Sequence edits at a nanobody interface with a glutaredoxin domain

The target is a glutaredoxin domain-containing protein from the TACK group of archaea, and the sequence shown may be one domain of it.

Target sequence: MVTKVKLYVSPQCPRCEVLKKALNEMGVKYDVLDISESDVMADLVMKDIFLTETPALELGNRFFYAEDLFNGDKLLIDKLREILKSKEEG

Starting binder, a nanobody of 117 residues: QLQLVESGGGLVQAGGSLRLSCTASGSIDGMGWFRQGPGKEREFVASLSKSGGSTTYVDSVKGRFTISRDNAKNTLYLQMNSLKSEDTAVYYCAASVRRGGESYVHWGKGTRVTVSS

Residues are numbered sequentially along each chain, without an antibody numbering scheme. All structures and outcomes here are computed predictions, and none is a measurement.

The site centres on a target loop bearing Phe50, whose ring lies against binder Phe34, Phe44, Ser47, Ala94, Ser96 and Val105. Nearby, a target helix presents the hydrophobic Met41 and Val45. The target also offers Tyr65, on a strand, and several acidic residues: Asp48 and Glu53 in the loop, and the helical Glu67 and Asp68.

Each trial edits the best binder so far, called the parent sequence, and is compared with it. Edits are carried forward only when the prediction improves.

Trial 1. Ser49 to Tyr with Val105 to Arg gives a predicted loss. In the parent sequence, Ser49 rests against target Glu53, and Val105 against target Asp48, Ile49 and Phe50. The variant cannot be placed reliably, so its contacts are unknown, but either larger side chain could crowd the loop.

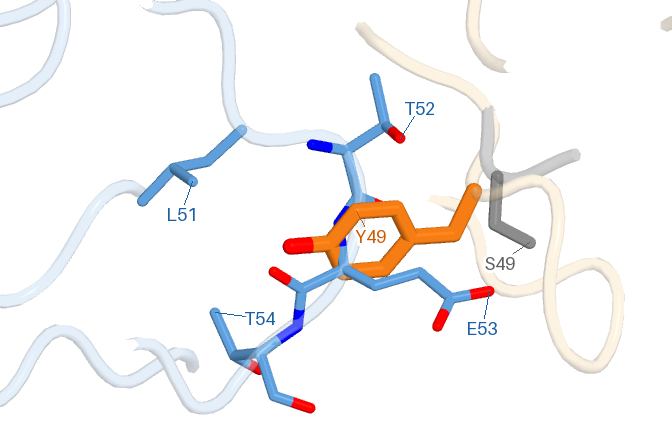
Ser49 to Tyr, overlaid on the parent pose near target Thr52 and Glu53, with the old side chain gray, the new one orange and target residues blue. Only one of the repeated predictions is pictured each time, with dashes for its possible hydrogen bonds; the discussion ignores those that don't recur across predictions.

Trial 2. With Ser103 to Ile and Val105 to Tyr, the modelled interface deteriorates. Ser103 originally meets target Tyr65, and the variant has no dependable pose. Both replacements add nonpolar surface, which suggests that hydrophobic bulk is insufficient without a fitting shape.

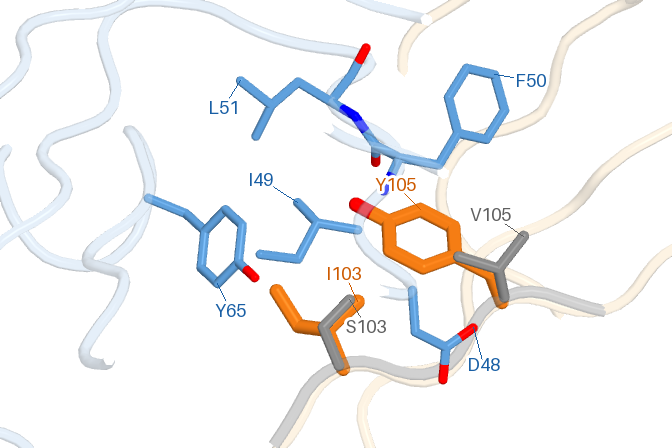
Ser103 to Ile and Val105 to Tyr, overlaid on the parent pose beside target Asp48, Ile49, Phe50 and Tyr65.

Trial 3. Ser49 to Tyr and Arg98 to His make the nanobody less likely to bind, by the model. Arg98 lies against target Tyr65 and forms salt bridges with target Glu67 and Asp68. Histidine, shorter and mostly uncharged, probably cannot replace those bridges, although the uncertain pose and the second edit leave the cause open.

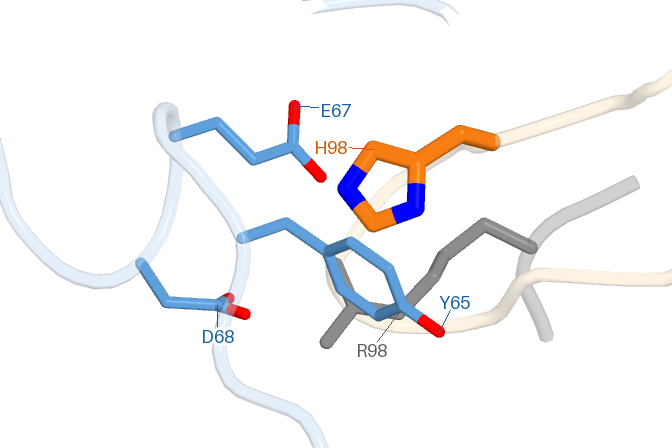
Arg98 to His, with target Tyr65, Glu67 and Asp68.

Trial 4. Leu48 to Gln with Ser96 to Met leaves the prediction about the same. Binder position 48 still only grazes target Thr52, and Met96 meets target Phe50 as serine did. Elsewhere, binder Ser54 gains a hydrogen bond to the target Thr52 backbone and binder Val58 reaches target Ser38, while binder Phe44 and Ser103 leave target Phe50 and Tyr65, respectively. These shifts may cancel, and neither edit is kept.

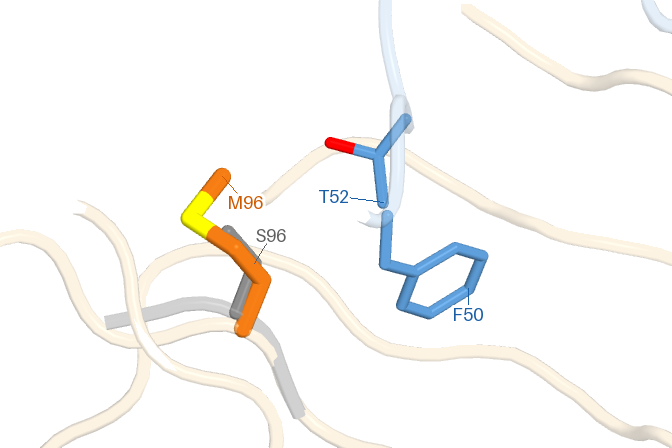
Ser96 to Met, with target Phe50 and Thr52.

Trial 5. Ser49 to Gln with Val105 to Arg is a predicted loss. No trustworthy pose emerges. Arginine might seem suited to nearby target Asp48, but it replaces a valine that also touches target Ile49 and Phe50, where a long charged chain may fit poorly.

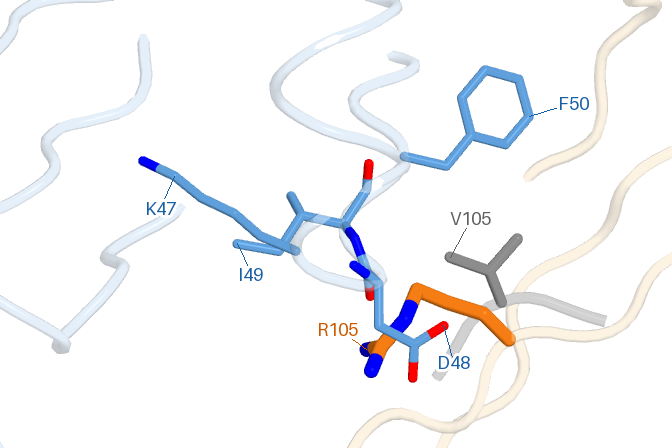
Val105 to Arg, overlaid on the parent pose beside target Lys47, Asp48, Ile49 and Phe50.

Trial 6. After Ser49 to Ala and Ser103 to Thr, the modelled interface deteriorates. The serines touch target Glu53 and Tyr65, respectively, and the variant's placement is uncertain. Both edits are conservative, and the contacts do not explain the result.

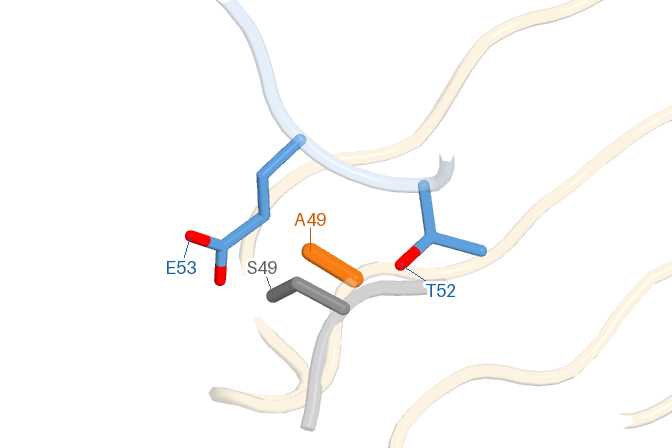
Ser49 to Ala, with target Thr52 and Glu53.

Trial 7. Leu48 to Ile with Val105 to Ile brings a predicted gain. Ile105 keeps valine's loop contacts, reaches target Val45 and hydrogen bonds through its backbone to target Asp48. Binder Ile48 remains marginal to target Thr52, and binder Ser103 loosens from target Tyr65. The extra carbon at 105 may improve packing, though neither edit is tested alone. Both enter the parent sequence.

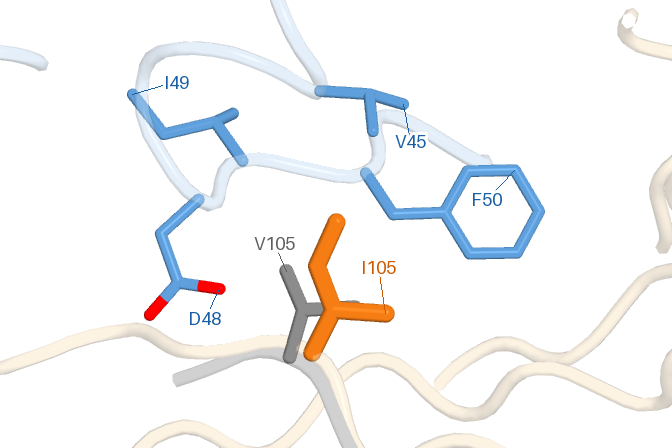
Val105 to Ile, with target Val45, Asp48, Ile49 and Phe50.

Trial 8. Ser47 to His and Ile105 to Lys make binding far less likely, by the model. Both original residues touch target Phe50, and Ser47 also meets target Thr52. The new contacts cannot be read, but added bulk and charge plausibly disrupt the seat for the aromatic ring.

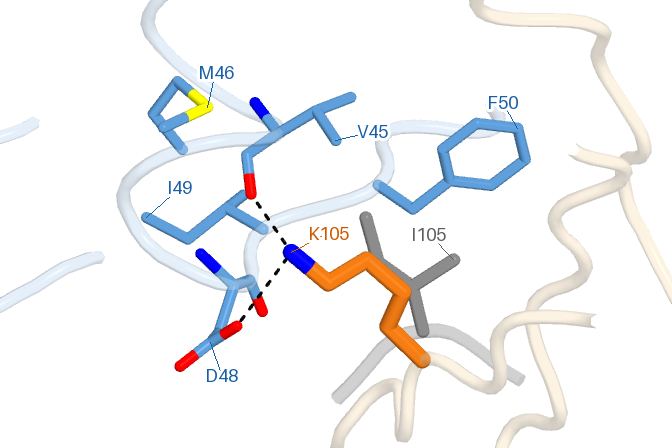
Ile105 to Lys, with target Val45, Asp48, Ile49 and Phe50.

Trial 9. Gly30 to Ala with Gly32 to Asn causes a large predicted loss. The glycines only brush target Thr52 and Phe50, respectively, and the variant lacks a reliable pose. Direct contacts explain little here; glycine may provide clearance or permit a backbone shape that other residues resist.

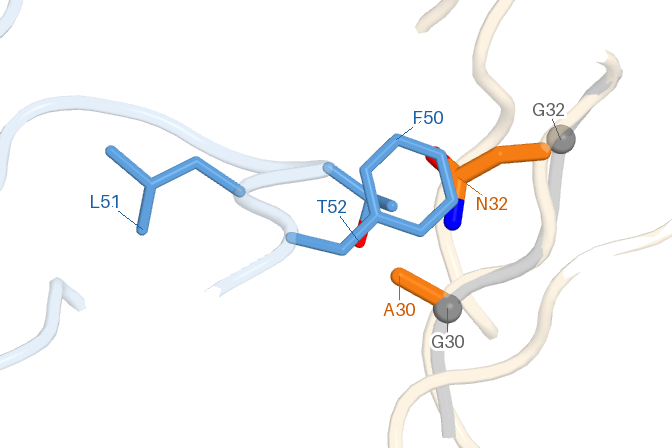
Gly30 to Ala and Gly32 to Asn, overlaid on the parent pose near target Phe50, Leu51 and Thr52.

Trial 10. With Glu102 to Ser and Ser103 to Lys, the modelled interface improves. Where serine made only glancing contact, Lys103 forms a salt bridge with target Glu67 and lies along target Tyr65, while its backbone hydrogen bonds to that tyrosine and to the target Phe50 backbone. Binder Tyr104 now meets target Asp48 and Ile49, and binder Ile105 pairs backbone to backbone with target Asp48, though it leaves target Val45. Ser102 makes little contact, but removing an unengaged glutamate may also suit this acidic surface. Both edits are kept.

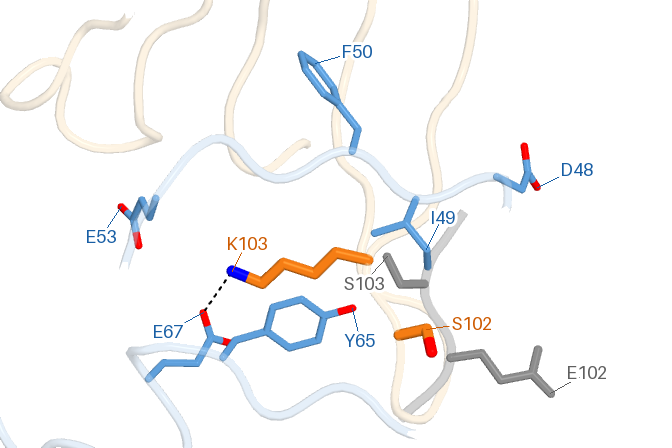
Glu102 to Ser and Ser103 to Lys, with target Ile49, Phe50, Tyr65 and Glu67.

Trial 11. Gly32 to Tyr with Tyr104 to Lys produces a large predicted loss. Tyr32 gains contact with target Phe50 and Thr52 and a hydrogen bond to the target Leu51 backbone. However, binder Ser47 and Ala94 lose their packing against target Phe50, and binder Ser96 loses a hydrogen bond to its backbone. Lys104 also gives up target Asp48 and Ile49. The new ring may make its contacts by displacing more useful ones.

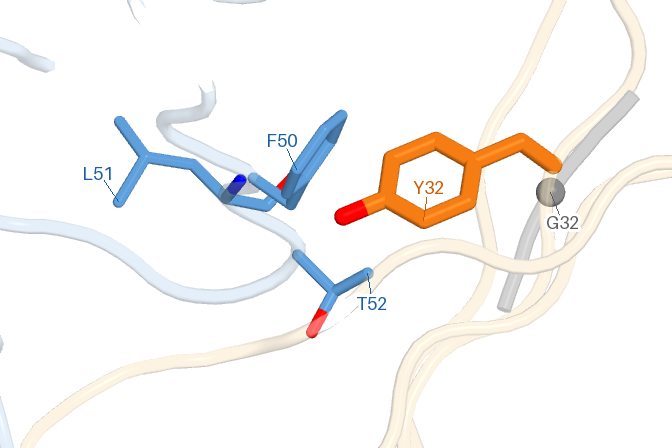
Gly32 to Tyr, with target Phe50, Leu51 and Thr52.

Trial 12. Following Met31 to Phe and Ala94 to Tyr, the modelled interface deteriorates sharply. Ala94 sits directly against target Phe50, whereas Met31 scarcely reaches the loop. No clear pose results, but tyrosine at 94 could occupy the space the target's ring needs.

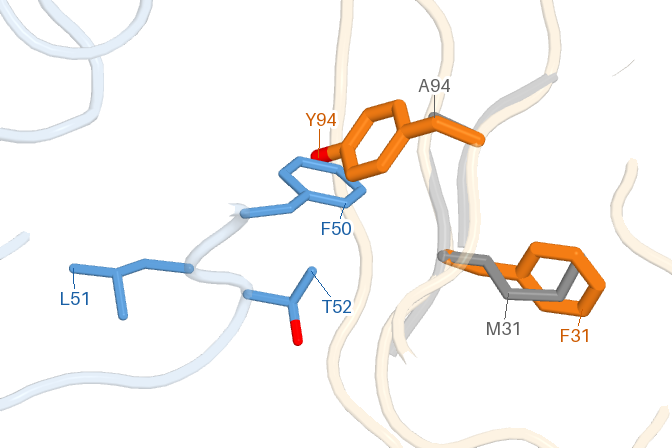
Met31 to Phe and Ala94 to Tyr, overlaid on the parent pose near target Phe50, Leu51 and Thr52.

Trial 13. Ser96 to Asp and Tyr104 to Val leave the nanobody less likely to bind, by the model. Asp96 loses serine's packing and hydrogen bond at target Phe50, and Val104 falls away from target Asp48 and Ile49. Binder Lys103 also loses its backbone hydrogen bonds. Since methionine is tolerated at 96 in trial 4, charge seems a likelier difficulty there than size, though the missing tyrosine could matter as much.

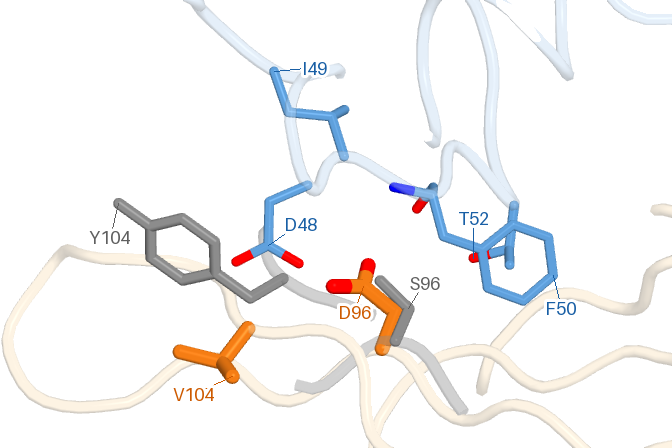
Ser96 to Asp and Tyr104 to Val, with target Asp48, Ile49, Phe50 and Thr52.

Trial 14. Ser102 to Leu with Ile105 to Val yields a predicted gain. Leu102 settles against target Ile49 and Phe63, a hydrophobic patch that serine hardly reached. Val105 retains isoleucine's contacts and backbone hydrogen bond, while binder Tyr104 releases target Ile49. The contacts point to leucine as a contributor without isolating it. Both edits are carried forward.

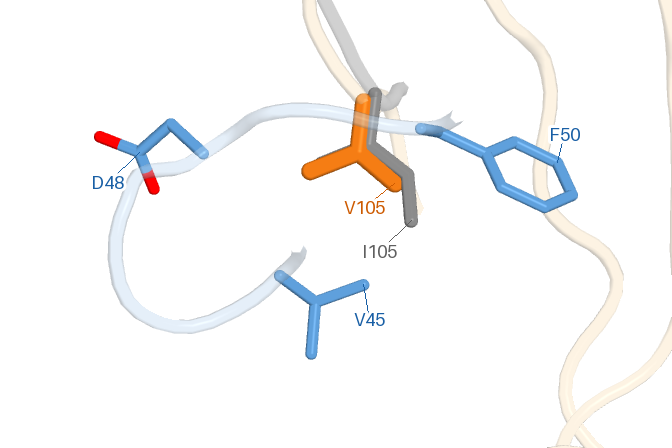
Ile105 to Val, with target Val45, Asp48 and Phe50.

Trial 15. Met31 to Phe with Val105 to Asp makes binding much less likely, by the model. The pose is unresolved, but aspartate would replace nonpolar contact with target Phe50 and put a negative charge beside target Asp48. Phe31, also present in trial 12, may share responsibility.

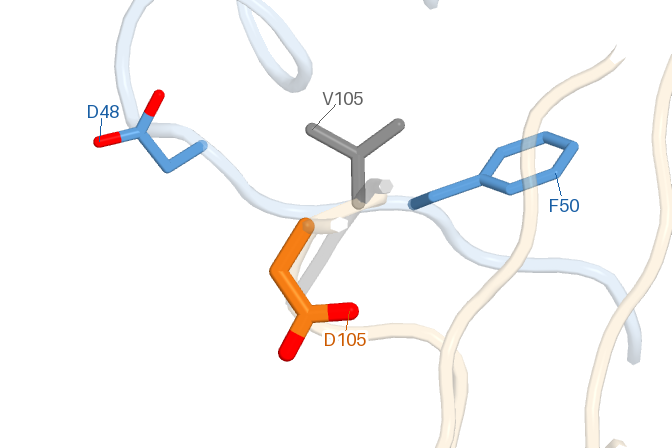
Val105 to Asp, overlaid on the parent pose beside target Asp48 and Phe50.

Trial 16. Gly30 to Ala with Val105 to Ile gives a large predicted loss. The variant has no credible placement. Isoleucine at 105 is accommodated in earlier parent sequences, so suspicion falls on Ala30, shared with trial 9. Gly30 only skims target Thr52, suggesting an effect on the binder's own loop shape.

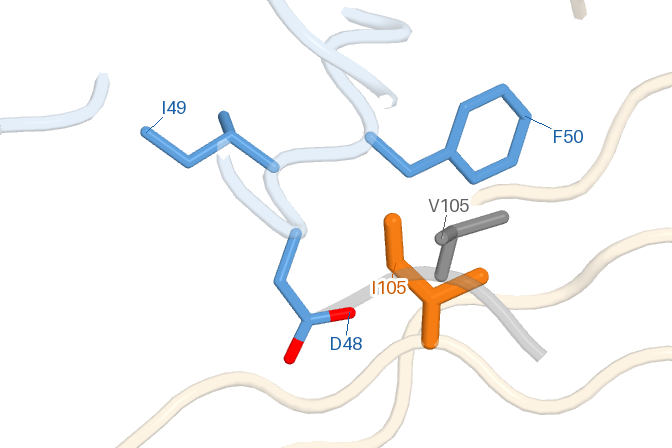
Val105 to Ile, with target Asp48, Ile49 and Phe50.

Trial 17. With Leu102 to Met and Lys103 to Trp, the modelled interface deteriorates greatly. Met102 retains target Ile49 and Phe63. Trp103 keeps the backbone hydrogen bonds and contact with target Tyr65, but the salt bridge to target Glu67 disappears, and binder Arg98 leaves that tyrosine. These losses may outweigh the relief of a like-charge approach between binder Asp29 and target Glu67.

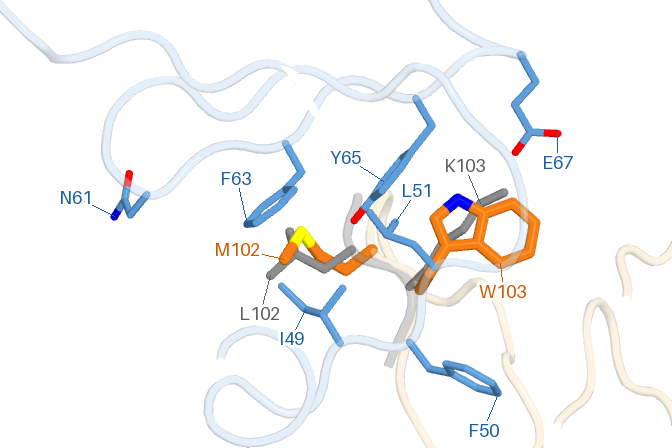
Leu102 to Met and Lys103 to Trp, with target Ile49, Phe50, Phe63, Tyr65 and Glu67.

The best design overall comes from trial 14. It differs from the start by Leu48 to Ile, Glu102 to Leu and Ser103 to Lys, with position 105 back at valine. Its interface is confidently predicted, and by the model it is far more likely to bind than the starting nanobody.

Final sequence: QLQLVESGGGLVQAGGSLRLSCTASGSIDGMGWFRQGPGKEREFVASISKSGGSTTYVDSVKGRFTISRDNAKNTLYLQMNSLKSEDTAVYYCAASVRRGGLKYVHWGKGTRVTVSS

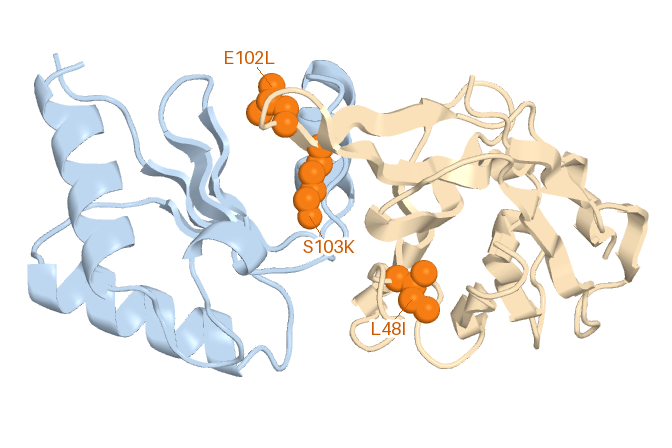
The whole final complex, with the target pale blue, the binder pale orange and side chains that differ from the start as orange spheres.

The predictions favor a binder that fits closely around target Phe50, with small residues at 47 and 94, an uncharged residue such as serine at 96, and valine or isoleucine at 105. Binder Phe34, Phe44 and Trp107 cover the target's Met41 and Val45 patch, although no trial tests them. The backbone at binder positions 103 and 105 pairs with the target loop, with Tyr104 between them resting on target Asp48. Beyond this core, the favored design places leucine at 102 against target Ile49 and Phe63, and long positive side chains at 98 and 103 along target Tyr65, toward target Glu67 and Asp68.

The predictions disfavor variants with charge or an aromatic ring at binder position 105, bulk at 47 or 94, or loss of the positive charge at 98 or 103. Variants replacing binder Gly30, Met31, Gly32, Ser49 or Tyr104 also fare worse. Because every trial pairs two edits, each preference for a single position remains an inference.